# A nanobody against a bacterial DUF4258 protein

Our target is a bacterial DUF4258 domain-containing protein: MQNRHNNLPIMFSSHAKDSMRKRGADEGDIIKTIQQSQWQEAKEGRFEAKLDFPYNKDWNKKHYSTKQVNPVFVIEQGRVVVITVYVFYFN

The starting nanobody is: QVQLQESGGGLVQPGGSLRLSCAASGDVSSILMMGWYRQSPGKQRELVATITNGGVTDHVYSVKGRFTISRENAKNAWYLQMNSLKPEDTGVYYCHAILRRGIQSWGQGTQVTVSS

Co-folded model of the target and the binder:
């Protein structure tokens, strides 16, 4: 067996994809958040991570400087499976 | 970094039992989840069981009720109790850790052979 340095593959559930569309996160945001932020254990064996992104754009006709992306995920069969994502916009 | 070392593999008859151990060293406080995987000859490595730092366990259907993953908090050690062993359980068993940020660490593997 070789030591491995690669991160786990990341998959998105259909519910996660719906949440991404509704809340303004893309796959790149979520992948970066999972790979670059510290994971915290949530309820029922789930994990979460959070990352702030510069935004400086309008969301729902209001300007925000920052977007925080907060995926909730599980580890299944050696893969990260994103269950949902929360997104927060603020100044 | 975390180093993992498995032990407890061997040859056993069908219906028998084995207990696998995984000892962790290094930055063990960074471990969020431990797991056991196995690889049968000619097959892909597959998950067997996981346990989170918070104690939540999960087992794949083929081993549920026969295998139990557990942790000994004081020793940075994890176990896989394997009961009612079947020939299809034969393979190399690997201890696996998921650290913060999703970094993985693997042990070297221990052979389990179930043969009549």
């Amino acid at each position: 067996m070789q030591n491995r340095h690669n991160n786990l593959p990341i998959m998105f559930s259909s519910h996660a994809k719906d949440s991404m569309r509704k809340r303004g996160a893309d796959e790149g945001d979520i992948i970066k958040t999972i790979q670059q932020s510290q994971w915290q254990e949530a309820k029922e064996g789930r994990f979460e991570a959070k990352l702030d992104f510069p935004y400086n754009k309008d969301w729902n006709k209001k300007h925000y400087s920052t977007k925080q992306v907060n995926p909730v995920f599980v580890i299944e069969q050696g893969r990260v499976v994103v269950i949902t994502v929360y997104v927060f916009y603020f100044n | 970094q975390v180093q993992l070392q498995e032990s407890g593999g061997g040859l056993v008859q069908p219906g028998g039992s084995l207990r696998l151990s995984c000892a962790a060293s290094g930055d063990v406080s960074s471990i969020l989840m431990m797991g056991w995987y196995r690889q049968s000859p000619g097959k892909q490595r597959e998950l067997v069981a996981t346990i989170t730092n918070g104690g939540v366990t999960d087992h794949v259907y083929s081993v549920k009720g026969r295998f139990t993953i557990s942790r000994e908090n004081a020793k940075n050690a994890w176990y896989l109790q394997m009961n009612s062993l079947k020939p299809e359980d034969t393979g190399v068993y690997y201890c696996h850790a998921i650290l913060r940020r999703g970094i993985q660490s693997w042990g070297q593997g221990t052979q389990v052979t179930v043969s009549s």

The site we will look at includes the target's N-terminal loop around H5 to L8, the stretch from I34 to F47, which runs through helix, loop and strand, and a patch around I75 and Q77. Numbering is sequential along each chain, with no antibody scheme.

Every structure and every effect on binding here is a computed estimate, not a measurement. We compare each variant with the parent sequence, meaning the best design so far. Mutations are always in the binder, and the starting binder cannot be placed on the target with any confidence.

## Across the CDR loops

We begin in CDR2, where T52→S is predicted to compromise affinity for the target. Serine keeps the hydroxyl and gives up a methyl group. Neither version has a reliable binding mode, so we have no contacts to explain the drop.

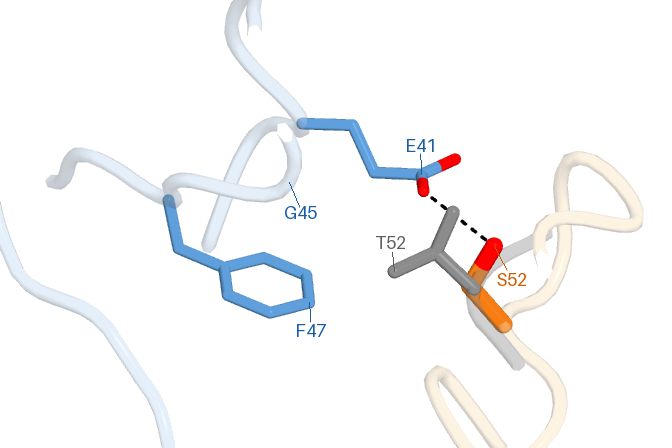
T52→S near target E41, G45 and F47, with the old side chain in gray, the new one in orange and target residues in blue. Here and below, any dashes link polar atoms that lie close in one sampled model; the text counts only contacts that most of the models share.

After M33→S in CDR1, the binder is expected to bind more loosely. A long hydrophobic side chain becomes short and polar. Lost nonpolar surface may be the cost, but the placement remains uncertain.

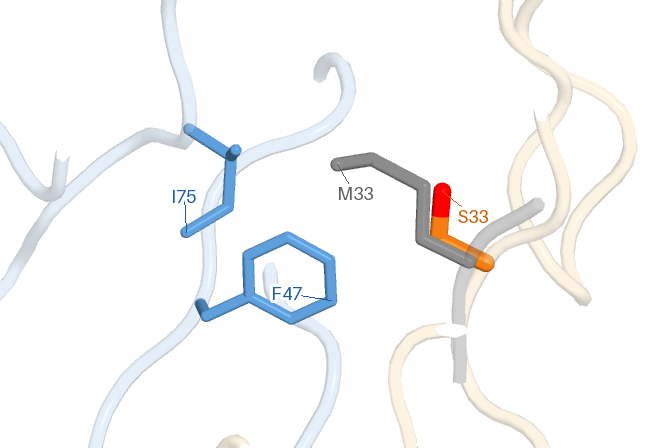
M33→S with target F47 and I75.

Following V56→S in CDR2 and G102→T in CDR3, the complex shows impaired binding in the model. One mutation trades a hydrophobic group for a hydroxyl, and the other restricts a flexible backbone. With both present and no dependable structure, we cannot divide the blame.

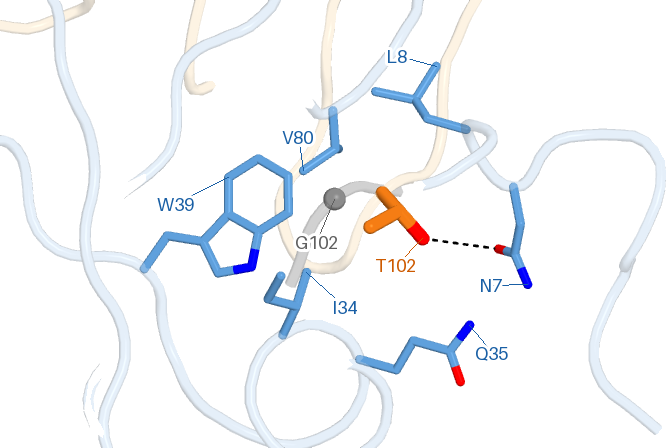
G102→T with target N7, L8, I34, Q35, W39 and V80.

Predicted affinity after L32→W in CDR1, together with V56→S, is reduced. Tryptophan is much bulkier than leucine, but the binder still has no settled position, and either mutation could be responsible.

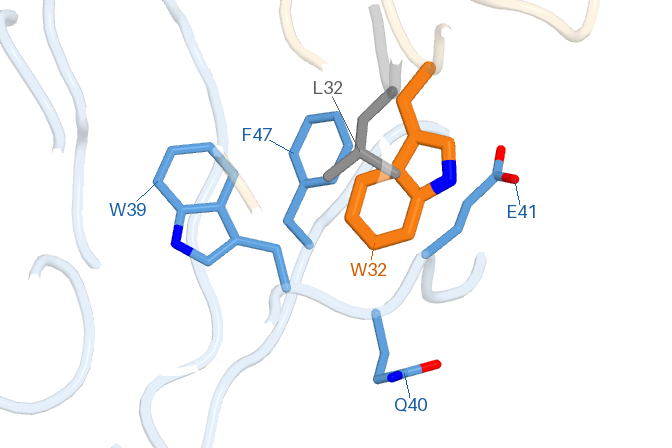
L32→W with target W39, Q40, E41 and F47.

## Along CDR3

The I98→W mutation is predicted to weaken binding. The residue stays hydrophobic while growing into a broad, flat ring system. Its shape may fit less well, though we have no trustworthy contacts to check.

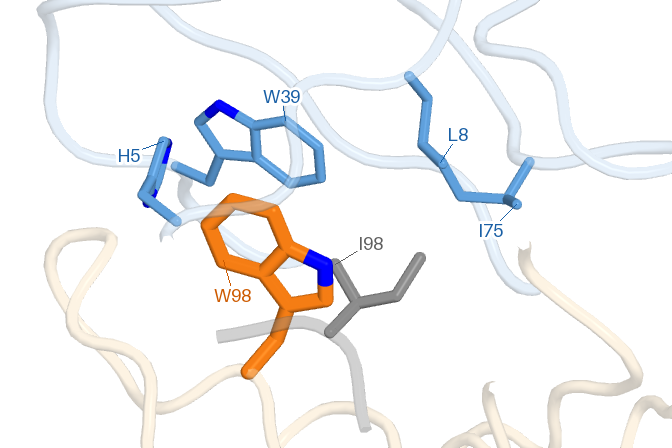
I98→W with target H5, L8, W39 and I75.

After R100→Y, the binder is expected to bind about as before. Exchanging the positive charge for an aromatic ring leaves the binding mode unresolved, and we keep the starting sequence.

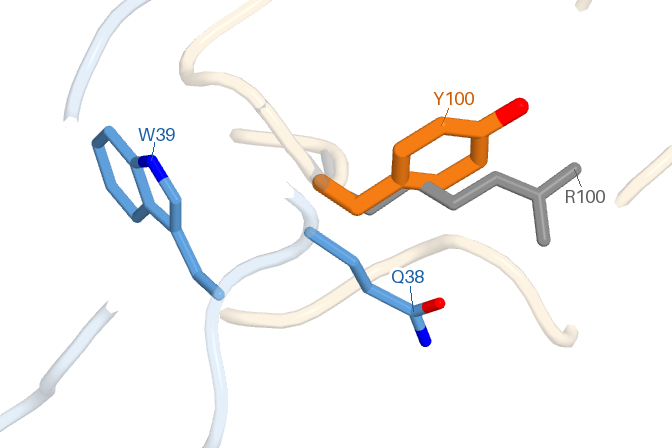
R100→Y with target Q38 and W39.

Following I98→P and G102→F, modelled binding is impaired. Proline removes a backbone hydrogen-bond donor, and phenylalanine adds bulk where there was no side chain. Either could distort CDR3, but again the placement is too uncertain to tell.

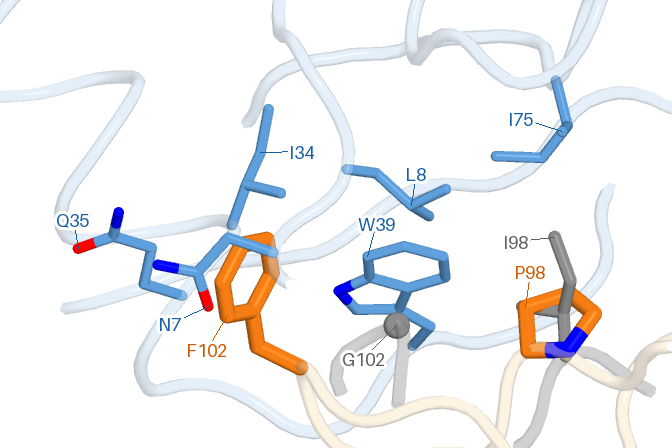
G102→F and I98→P with target N7, L8, I34, Q35, W39 and I75.

Predicted affinity after R100→Q is greatly improved, and we now have a well-defined complex. Q100 lies against target Q38 and W39, hydrogen bonding to Q38 and to the backbone of W39. Glutamine is smaller than arginine or tyrosine, and its neutral amide can both donate and accept hydrogen bonds. Since tyrosine also removed the charge, I infer that size and hydrogen-bond geometry are what count. This variant becomes the parent sequence.

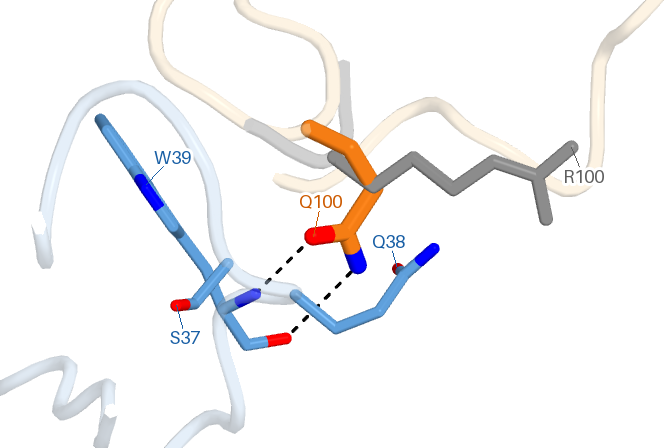
R100→Q with target S37, Q38 and W39.

## CDR3 and its neighboring loops

The mutations T52→E and G102→R severely compromise predicted affinity, and the defined binding mode disappears. In the parent sequence, T52 hydrogen bonds to target E41, so a glutamate here could set two negative charges side by side. G102 only grazes target N6, N7, L8 and W39, and arginine needs much more room. Either could explain the loss.

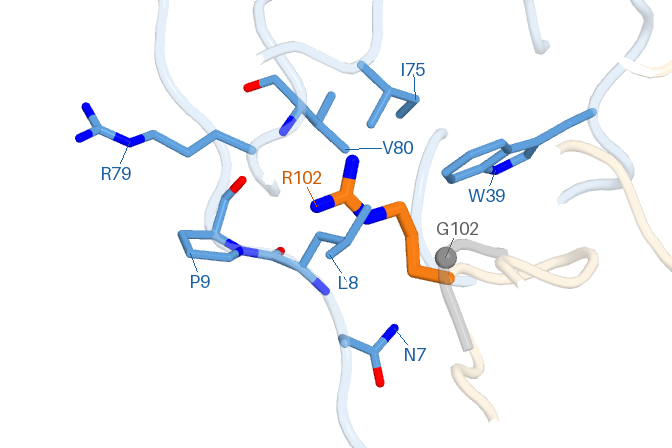
G102→R with target N7, L8, P9, W39, I75, R79 and V80, with the variant laid onto the parent's pose.

After G54→I in CDR2 and G102→L, the binder is expected to bind far more loosely, and it can no longer be placed reliably. G54 had been hydrogen bonding through its backbone to target E41, while G102 sat lightly against the N-terminal loop and W39. Branched side chains could disturb either arrangement, and this variant does not separate them.

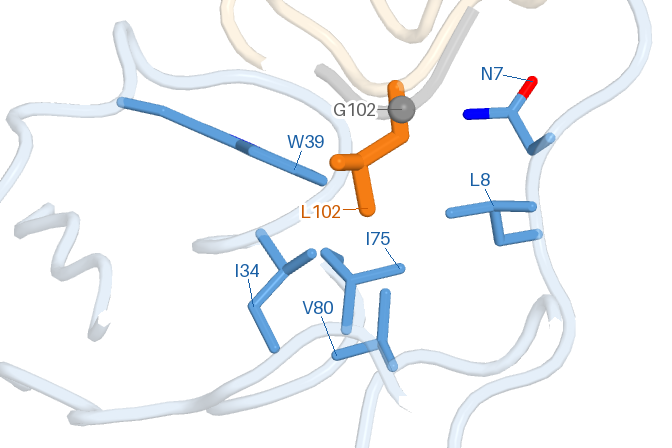
G102→L with target N7, L8, I34, W39, I75 and V80, overlaid on the parent's pose.

Following M33→F, the complex shows essentially unchanged binding in the model. Phenylalanine rests on target F47 and I75, just as methionine does, and framework residue L47 of the binder picks up contact with target Q77. Recalling the serine variant, we can infer that position 33 wants a sizeable hydrophobic group, aromatic or not. The parent sequence keeps methionine.

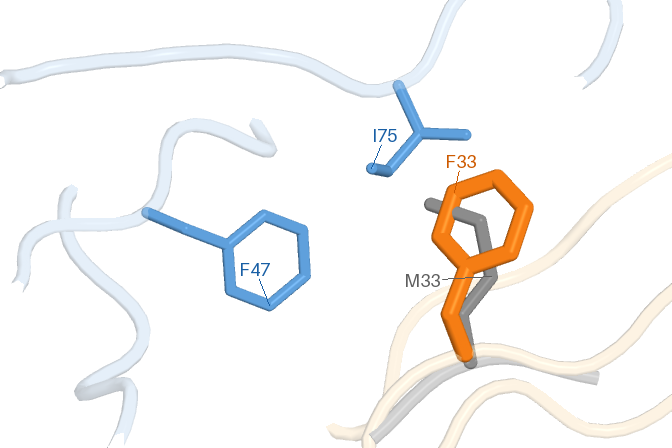
M33→F with target F47 and I75.

Predicted affinity after G102→R alone is sharply reduced. Glycine's glancing contact with target N6, N7, L8 and W39 gives way to an unresolved complex. So this mutation is damaging even without T52→E. Every variant that replaces G102 has fared worse, which suggests that the loop needs glycine's small size or flexibility, although only arginine has been tried by itself.

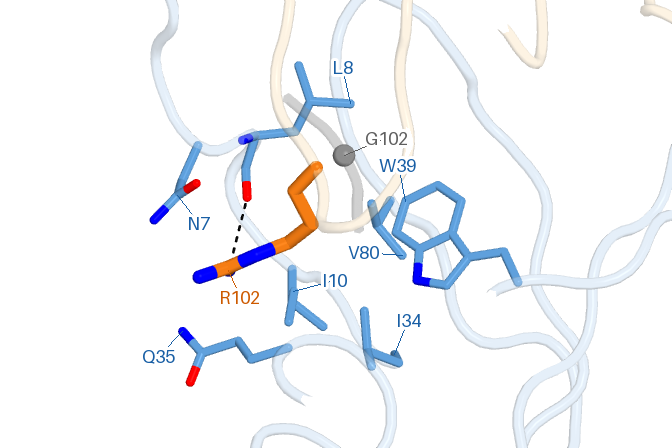
G102→R with target N7, L8, I10, I34, Q35, W39 and V80.

Together, G54→R and I103→F in CDR3 boost predicted affinity for the target. R54 keeps glycine's backbone hydrogen bond to target E41, adds a hydrogen bond to the E41 backbone, and lies along that residue. Nearby, binder T52 now nestles against E41, and the backbone of binder N53 hydrogen bonds to it. In CDR3, F103 contacts target N7, whereas isoleucine touched H5. The closer hold on E41 is a plausible explanation, but we cannot credit either mutation alone. Both enter the parent sequence.

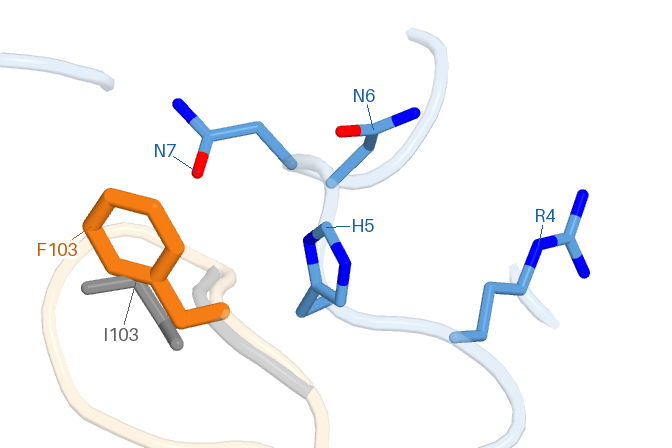
I103→F with target R4, H5, N6 and N7.

## Binder positions 32, 52 and 100

After L32→M, the binder is expected to bind tighter. Methionine touches the same target aromatics as leucine, W39 and F47, so the visible differences lie elsewhere. Binder R54 gains contact with target A42, I98 with W39, and F103 with N6, while binder Q104 loses its hydrogen bond to the N6 backbone. Perhaps the flexible, unbranched side chain lets the surfaces settle together better. We carry M32 forward.

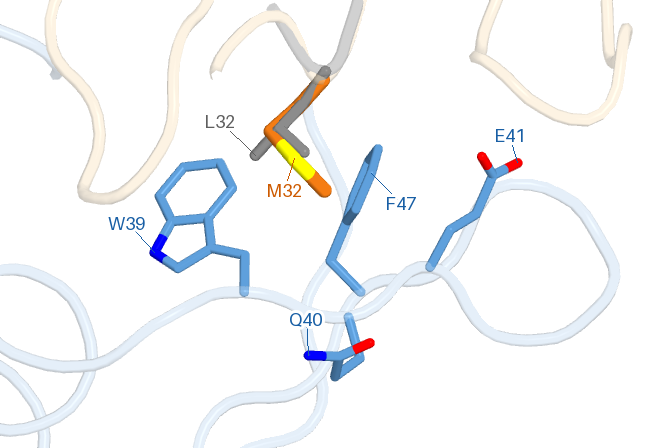
L32→M with target W39, Q40, E41 and F47.

Following M32→Y, modelled binding is severely impaired. Methionine had fitted against target W39 and F47, and with tyrosine there is no reliable complex. A rigid ring with a polar tip is probably hard to accommodate here. The earlier tryptophan variant is consistent with that, though it carried a second mutation.

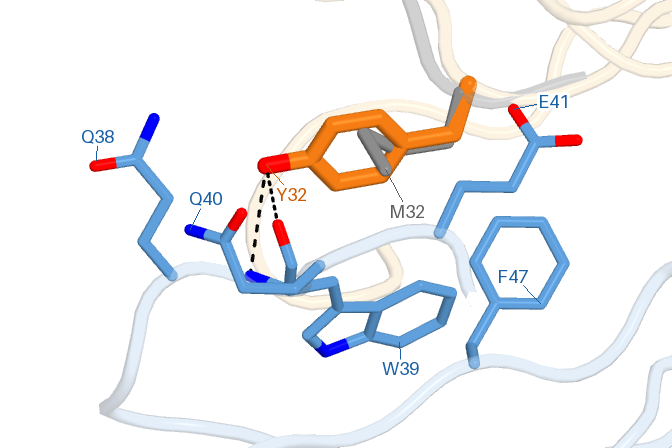
M32→Y with target Q38, W39, Q40, E41 and F47.

Predicted affinity after T52→L is greatly reduced. Threonine both touched and hydrogen bonded to target E41, whereas leucine has no hydroxyl and lies against target G45 and F47 instead. Binder N53 and R54 also lose their backbone-mediated hydrogen bonds with E41. R54 does gain a salt bridge to E41, and binder Q104 gains contact with target N6, but these do not compensate. Threonine seems to organize CDR2 around E41, and since serine also fared worse, its methyl group may matter too.

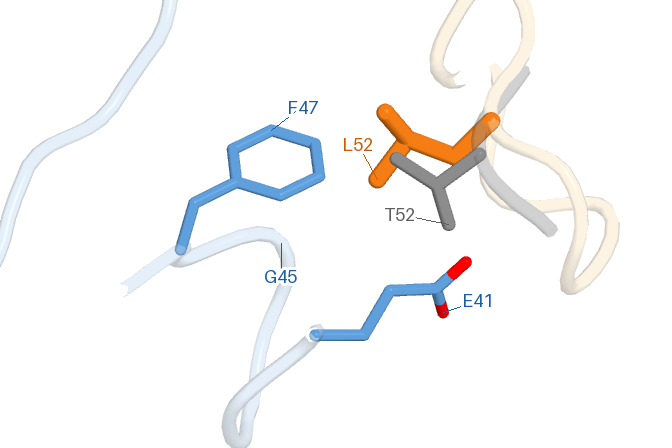
T52→L with target E41, G45 and F47.

The Q100→W mutation is predicted to cut affinity sharply. Tryptophan still touches target Q38, but glutamine's contact with W39 and its hydrogen bond to the W39 backbone are gone. The losses spread: binder L47 leaves target Q77, R54 leaves A42, and R101 leaves S37. Like arginine and tyrosine, tryptophan is apparently too large, or the wrong shape, to do the amide's job.

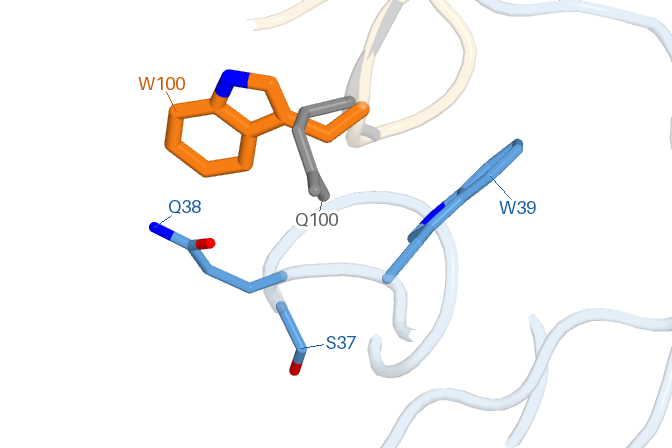
Q100→W with target S37, Q38 and W39.

## The whole interface

The best design carries L32→M, G54→R, R100→Q and I103→F. It is predicted to bind far better than the starting nanobody, through a confidently modelled interface.

Its sequence is: QVQLQESGGGLVQPGGSLRLSCAASGDVSSIMMMGWYRQSPGKQRELVATITNRGVTDHVYSVKGRFTISRENAKNAWYLQMNSLKPEDTGVYYCHAILQRGFQSWGQGTQVTVSS

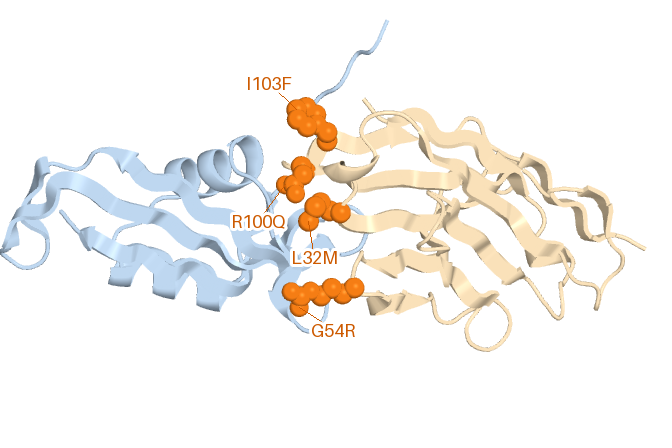
The final complex, with the target in pale blue, the binder in pale orange and the side chains that differ from the start as orange spheres.

## What this target wants

Around target W39, the predictions favor a neutral, medium-sized amide at binder position 100, where glutamine reaches the target backbone. For the hydrophobic surface of W39, F47 and I75, they favor flexible methionine at 32, methionine or phenylalanine at 33, and isoleucine at 98.

At target E41, they favor threonine's compact hydroxyl-bearing side chain at 52, supported by backbone hydrogen bonds from binder N53 and R54. Binder R101, F103 and Q104 cover the target's N-terminal loop, with R101 also reaching Q35 to S37. Remember that R54 and F103 are supported only as a pair.

The predictions argue against replacing G102, shrinking 33 to serine, or exchanging T52 for serine or leucine. They also disfavor large aromatic rings at 32, 98 and 100. On this surface, matching the shape and preserving hydrogen bonds that involve the backbone appear to matter more than adding bulk.